The target is an SCP2 domain-containing protein from the Asgard group.

Target sequence: MTHDLLELMRERLAIGLEREATIDAIEGWERTAQLTLKEGPVYHFIVKDNTITLHEGPLDDADMRIQSDEETIRKLFLEEMSATAALFKRKLKVKGSTSDLMKLRHIF

Starting minibinder sequence: DEELIEGLSEEELEILREILDSFWDHAMIAYQIEINADDGWDDDSEEAEAEYQAIFIKAYEKALKAVFKEFAEYANLLEIMLKKLA

Predicted starting complex, target first:
């Protein structure tokens, strides 16, 4: 059974946002990230108003850029692979300011 | 992964989170320096892949050394970090 990736990411974001540590980390943080999958789909995340929302489509001038594949993103959101491990194994590429990238772990 | 943290106290879990966060931060600093110097982000060639791999290995090694020095008194938690990164 294949879970729709968009639905999975939204469900896992909602769960993560129940964590006090996540809310504390994104308090006052207003940023955007574009996620491009090798399979073709493009999404973007908006961090604003103490929440993270996920949208379909590209976002010009996003603060951060993320490149990956569907399998890796699914594993990240299911907590089956850490973002650090994915980056080390070259299954995840990220670009942005250093300070923004330090907080990126809260999206996964 | 839950087996890796089974039996840790709440204090140990918080320290492990600090260790993992510190590792990520050090890795991002080292990675960002190397990537900015080599603008091969969108290049899919075999040579670009090898360059990207070398950059990340350097960043990983630098982050590992920094975290082991910073958290030297928490050997069991550092072992858990290594297992989570594998």

Nothing here is measured: every structure and outcome is a computed prediction.

## Mutant 1: positions 24 and 49

The binder's Trp24 nestles among the target's Ala83, Thr84, Leu87, Met102 and Arg105, while its Glu49 forms a salt bridge with target Arg90. Changing Trp24 to Leu and Glu49 to Asp is likely a setback, so the starting design remains the incumbent, the best so far. No reliable pose emerges to show which replacement is responsible.

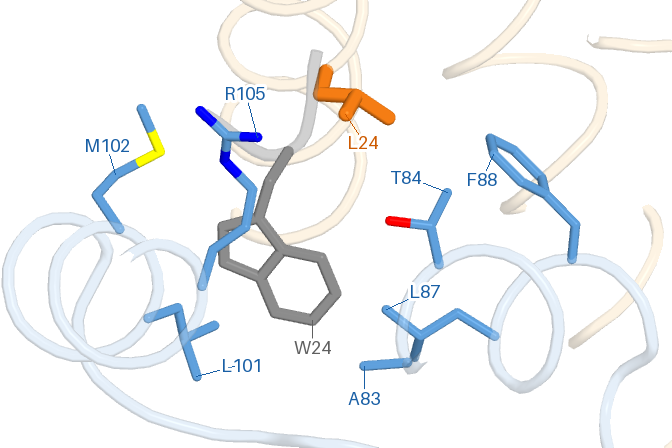
Trp24 to Leu, with the old side chain gray, the new one orange, and target residues including Leu87 and Arg105 blue. Each close-up shows one of several predicted models, with close polar atoms joined by dashes; the text follows the consensus of the predictions, so the two can differ.

## Mutant 2: positions 25 and 29

Binder Asp25 touches target Met102 and pairs with Arg105; binder Ile29 rests on target Thr98 and Met102. The predicted outcome of Asp25 to Ser with Ile29 to Tyr is essentially no change in engagement, and the incumbent stays. The pose is too uncertain to interpret.

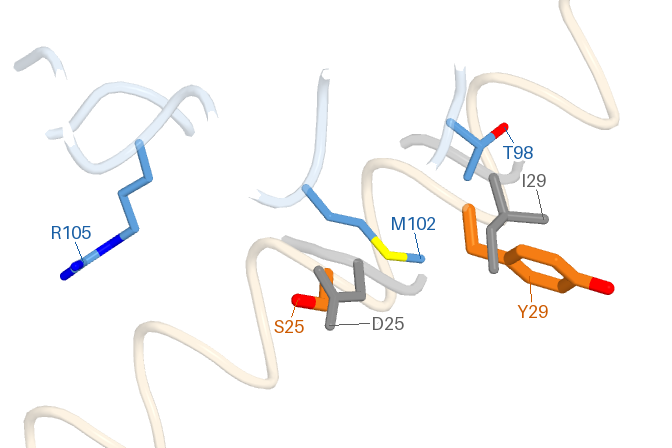
Asp25 to Ser and Ile29 to Tyr, beside target Thr98, Met102 and Arg105.

## Mutant 3: positions 25 and 29 again

At the same sites, a binder bearing Asp25 to Asn and Ile29 to Pro is expected to engage about as tightly as the incumbent, and is not kept. Asn25 touches target Met102, and Pro29 touches target Thr98. The salt bridge from position 25 is gone, suggesting it is dispensable here.

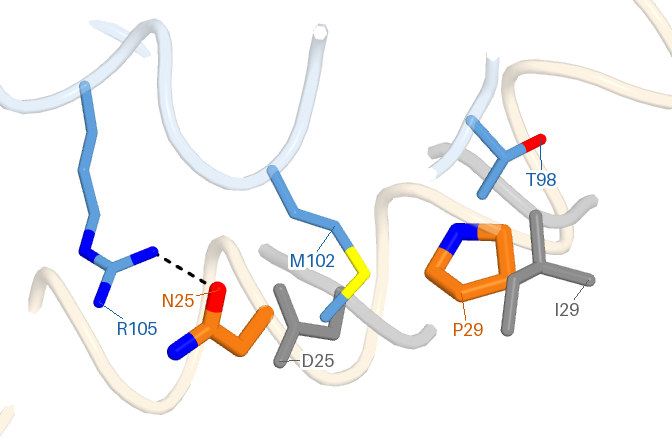
Asp25 to Asn and Ile29 to Pro, beside target Thr98, Met102 and Arg105.

## Mutant 4: positions 31 and 39

Binder Tyr31 lies against target Val94 and hydrogen-bonds to its backbone, while binder Asp39 pairs with target Lys95. For binding, Tyr31 to Ala with Asp39 to Gly presumably makes the design inferior to the incumbent. There is no dependable pose, but removing both side chains may loosen the hold on this target strand.

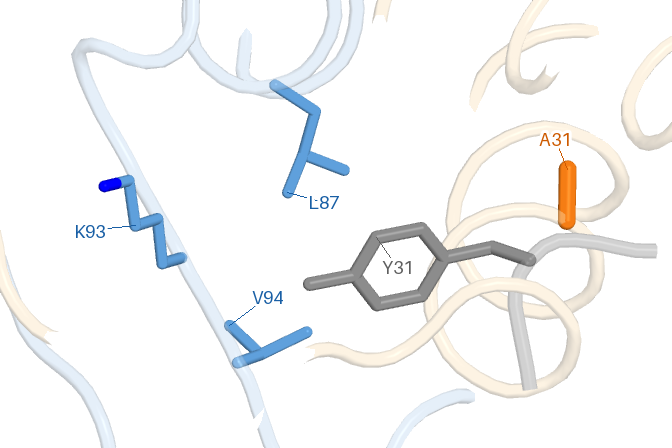
Tyr31 to Ala, near target Leu87, Lys93 and Val94.

## Mutant 5: position 23

Binder Phe23 leans on target Thr84. Changing Phe23 to Leu is predicted to stabilize the complex, and this mutant becomes the incumbent. Leu23 reaches target Phe88 as well as Thr84, and binder Trp24 adds contacts with target Leu92 and Leu104. Shedding the bulky ring may let the binder's first helix settle better.

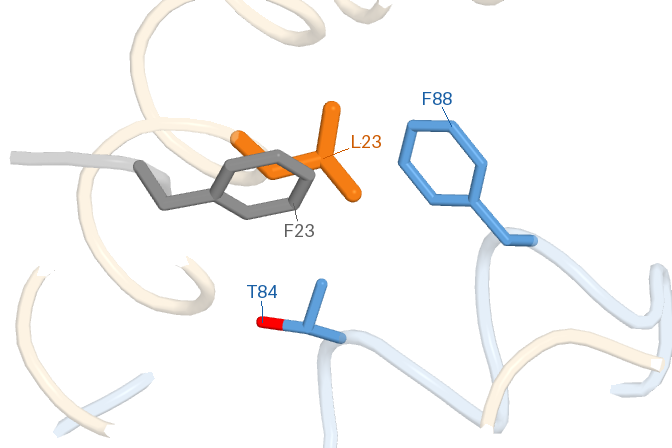
Phe23 to Leu, with target Thr84 and Phe88.

## Mutant 6: position 32

In the incumbent, Gln32 sits against target Thr98. Gln32 to Met is likely a major setback. The mutant has no trustworthy pose, so contacts cannot explain the loss, though a long, nonpolar side chain may fit poorly here.

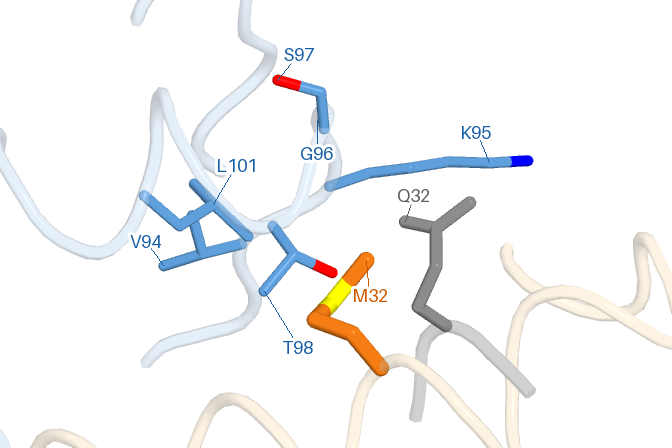
Gln32 to Met, near target Gly96, Ser97 and Thr98.

## Mutant 7: positions 20 and 25

Binder Leu20 touches target Thr84 and hydrogen-bonds to it through its own backbone; binder Asp25 still meets target Met102 and Arg105. The computed outcome of Leu20 to Phe with Asp25 to Leu is a large loss of engagement. No convincing pose emerges. Crowding at Thr84 or a greasy group beside charged Arg105 could each contribute.

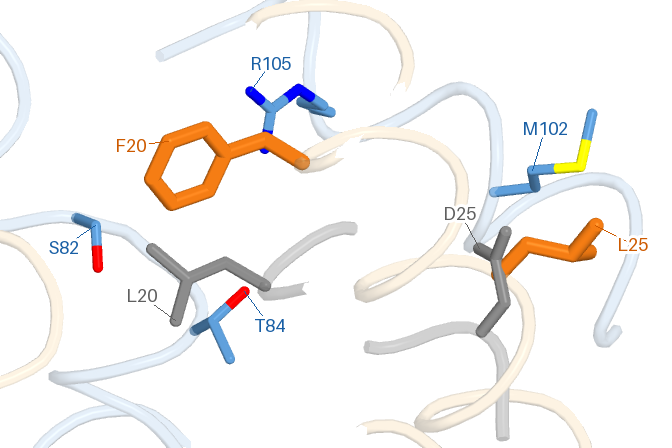
Leu20 to Phe and Asp25 to Leu, with target Ser82, Thr84, Met102 and Arg105.

## Mutant 8: position 23 again

Binder Leu23 contacts target Thr84 and Phe88. With Leu23 to Thr, the binder is predicted to engage about as tightly as the incumbent, which keeps its place. Thr23 makes no lasting target contact, hinting that leucine's advantage over phenylalanine owes more to reduced bulk than to its own packing.

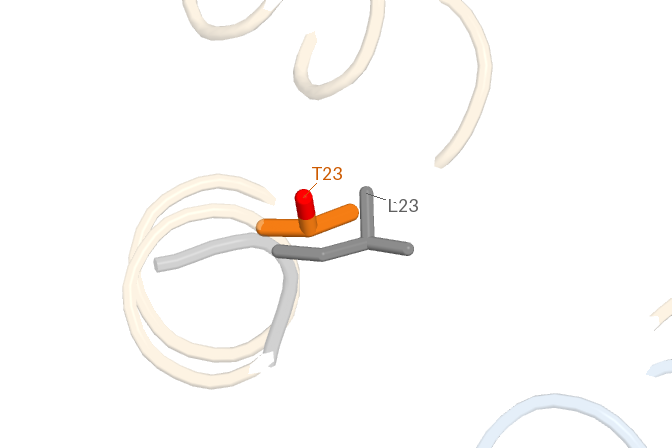
Leu23 to Thr, with the old binder overlaid on the new pose and no target residue near enough to draw.

## Mutant 9: position 25

Asp25 to Trp replaces the binder's acidic partner for target Arg105, which also touches Met102. For binding, this presumably leaves the design inferior to the incumbent. The pose changes, and Trp25 occupies the target patch around Ala83, Thr84 and Leu87 where binder Trp24 ordinarily sits. A second tryptophan may compete for that site and favor a poorer arrangement.

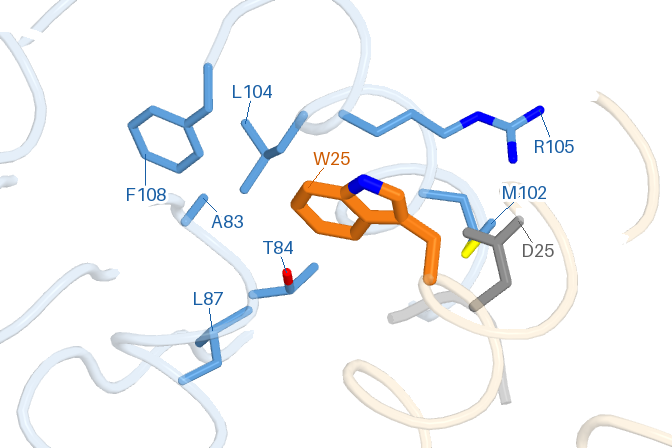
Asp25 to Trp, among target Ala83, Thr84, Leu87, Met102 and Arg105.

## Mutant 10: positions 27 and 57

Ala27, on the binder's first helix, touches target Phe88; Ile57, on its second, touches target Arg90. Ala27 to Phe with Ile57 to Asp greatly stabilizes the modelled complex, giving a new incumbent. Phe27 covers target Leu87 and Phe88, while Asp57 forms a salt bridge with target Arg90. Both look well matched, a ring on a hydrophobic patch and an acid beside a base, but their contributions cannot be separated.

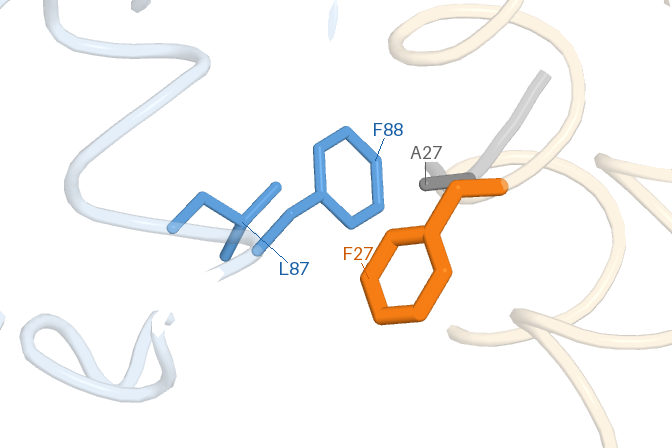
Ala27 to Phe, with target Leu87 and Phe88.

## Mutant 11: positions 28 and 56

Binder Met28 fits among target Leu87, Val94 and Leu101, and binder Phe56 lies on target Leu87, Phe88 and Arg90. Met28 to Tyr with Phe56 to Trp is likely a severe setback. Neither new ring contacts Leu87, and binder Trp24 loses its hydrogen bond to the target's Leu101 backbone. The extra bulk may disturb a close fit.

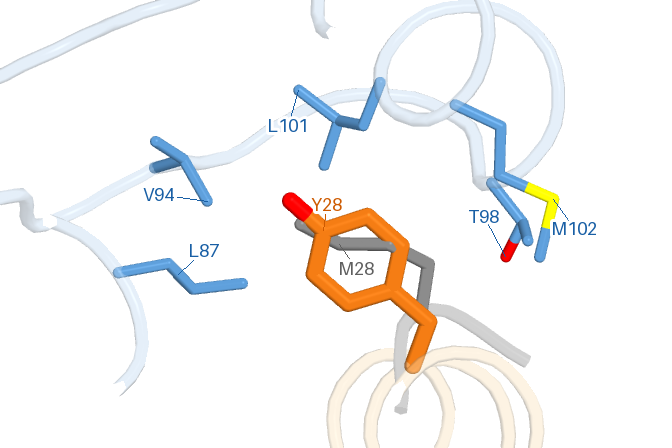
Met28 to Tyr, near target Leu87, Val94, Thr98 and Leu101.

## Mutant 12: positions 32 and 84

Binder Gln32 touches and hydrogen-bonds to target Thr98, while the backbone of Lys84, on the binder's third helix, bonds to target Lys89. The predicted outcome of Gln32 to Ala with Lys84 to Leu is improved engagement, and both carry forward. Ala32 still meets Thr98, Leu84 only grazes Lys89, and binder Ile35 gains contact with target Lys95. A small residue at 32 may allow a closer approach, although either replacement could supply the gain.

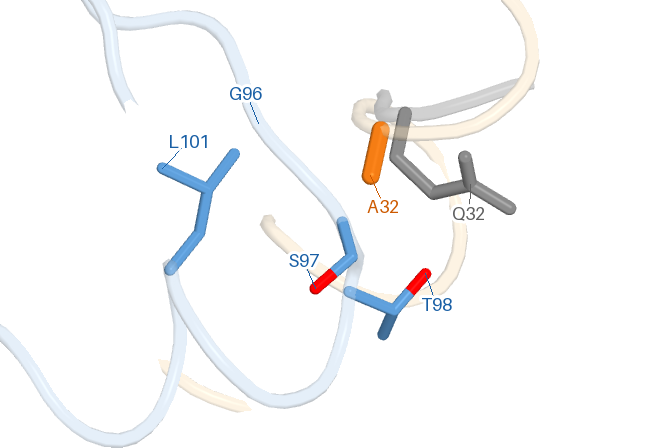
Gln32 to Ala, beside target Gly96, Ser97, Thr98 and Leu101.

## Mutant 13: positions 24 and 41

Binder Trp24 sits against the target's helices, around Leu87 and Arg105, while Trp41, in a binder loop, spans target strand residues Arg65, Gln67 and Lys93 through Lys95. A binder bearing Trp24 to Gln and Trp41 to Leu is expected to engage far less tightly than the incumbent. Gln24 reaches only target Thr84, Leu41 just brushes Lys95, and binder Asp21 loses its salt bridge with Arg105. The smaller side chains probably cannot cover the same surfaces.

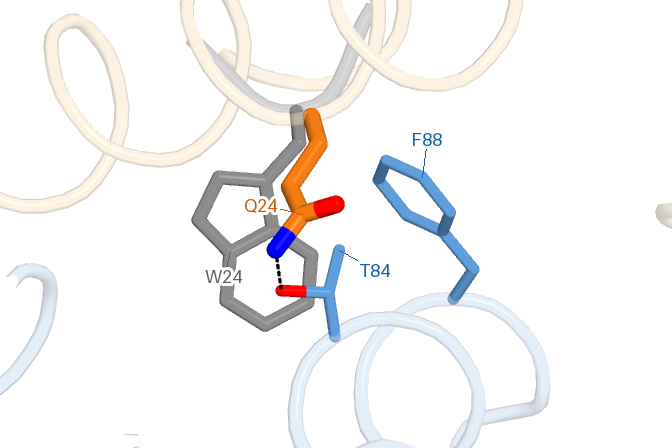
Trp24 to Gln, with target Thr84 and Phe88 and the old binder overlaid on the new pose.

## Mutant 14: positions 37 and 41

Binder Ala37 has no consistent target contact, whereas Trp41 covers the target's strands. For binding, Ala37 to Glu with Trp41 to Phe presumably puts the design on par with the incumbent, which stays. Glu37 also finds no steady partner. Phe41 touches the same residues as the tryptophan and adds a backbone hydrogen bond to target Gln67, so a smaller aromatic ring seems sufficient.

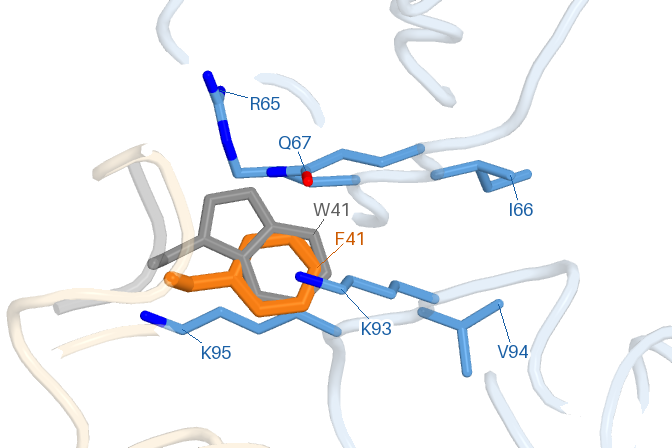
Trp41 to Phe, with target Arg65, Gln67, Lys93, Val94 and Lys95.

## Mutant 15: positions 28 and 56 again

Binder Met28 now contacts target Leu87, Val94, Leu101 and Met102; binder Phe56 remains on target Leu87, Phe88 and Arg90. Met28 to Phe with Phe56 to Tyr is computed to destabilize the complex sharply. Phe28 loses Met102, and binder Tyr31 loses Leu101. Tyr56 hydrogen-bonds to the Leu87 and Phe88 backbones but no longer packs against Phe88. The new bonds apparently cannot offset the disrupted packing.

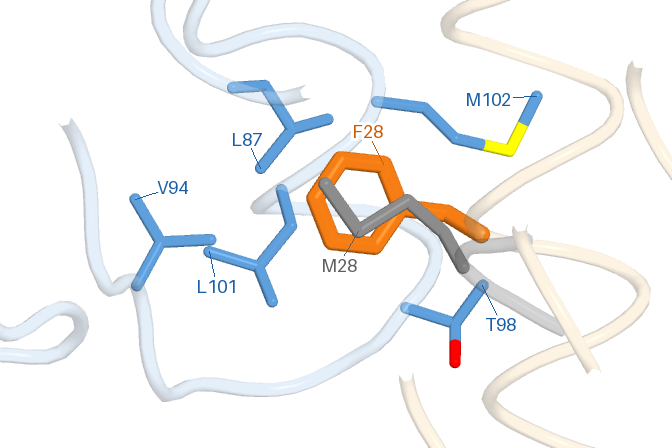
Met28 to Phe, near target Leu87, Val94, Leu101 and Met102.

## Mutant 16: positions 31 and 49

Binder Tyr31 touches target Val94 and Leu101 and bonds to the Val94 backbone; binder Glu49 now pairs with target Lys93. Tyr31 to Asn with Glu49 to Asn is likely a major setback. Asn31 merely skims target Thr98, and Asn49 has no stable contact. Asparagine probably lacks the reach for the first site and the charge for the second, though either loss could dominate.

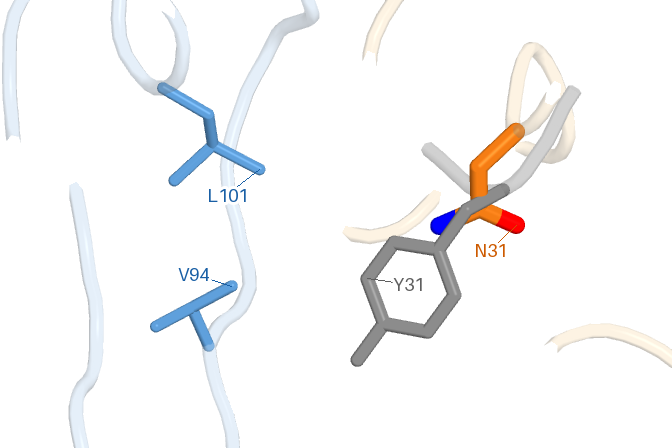
Tyr31 to Asn, with target Val94 and Leu101.

## What the target wants

The best design overall is mutant 12, predicted to bind far better than the start. It carries Phe23 to Leu, Ala27 to Phe, Gln32 to Ala, Ile57 to Asp and Lys84 to Leu.

Final sequence: DEELIEGLSEEELEILREILDSLWDHFMIAYAIEINADDGWDDDSEEAEAEYQAIFDKAYEKALKAVFKEFAEYANLLEIMLKLLA

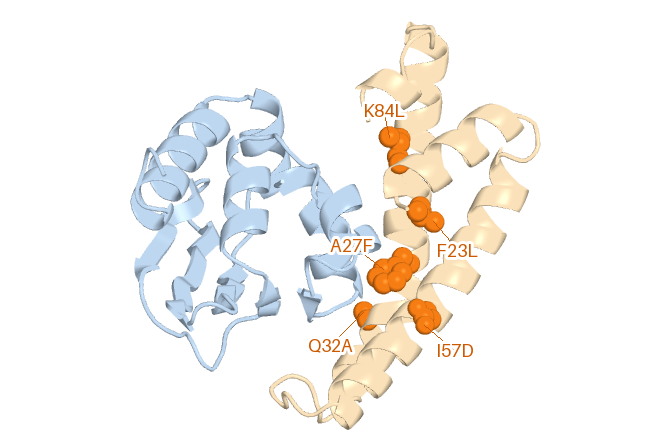
The final complex, with the target pale blue, the binder pale orange, and side chains that differ from the start as orange spheres.

The predictions favor a closely fitted hydrophobic center: binder Trp24, Phe27, Met28 and Phe56 around target Leu87 and its neighbors. Along the target's strands, they favor binder Tyr31 bonding to the Val94 backbone and an aromatic ring, Trp or Phe, at binder position 41. Around the edge, binder Asp21, Glu49 and Asp57 complement target Arg105, Lys93 and Arg90, respectively. Much of this rests on modelled contacts and paired replacements, so individual contributions remain uncertain.

Elsewhere on the binder, modest size is favored: Leu or Thr at 23, and Ala or Gln over Met at 32. The changes to avoid are a second tryptophan at 25, Phe20 combined with Leu25, bulkier rings at 28 and 56 together, and probably any shrinking of Trp24 or Tyr31.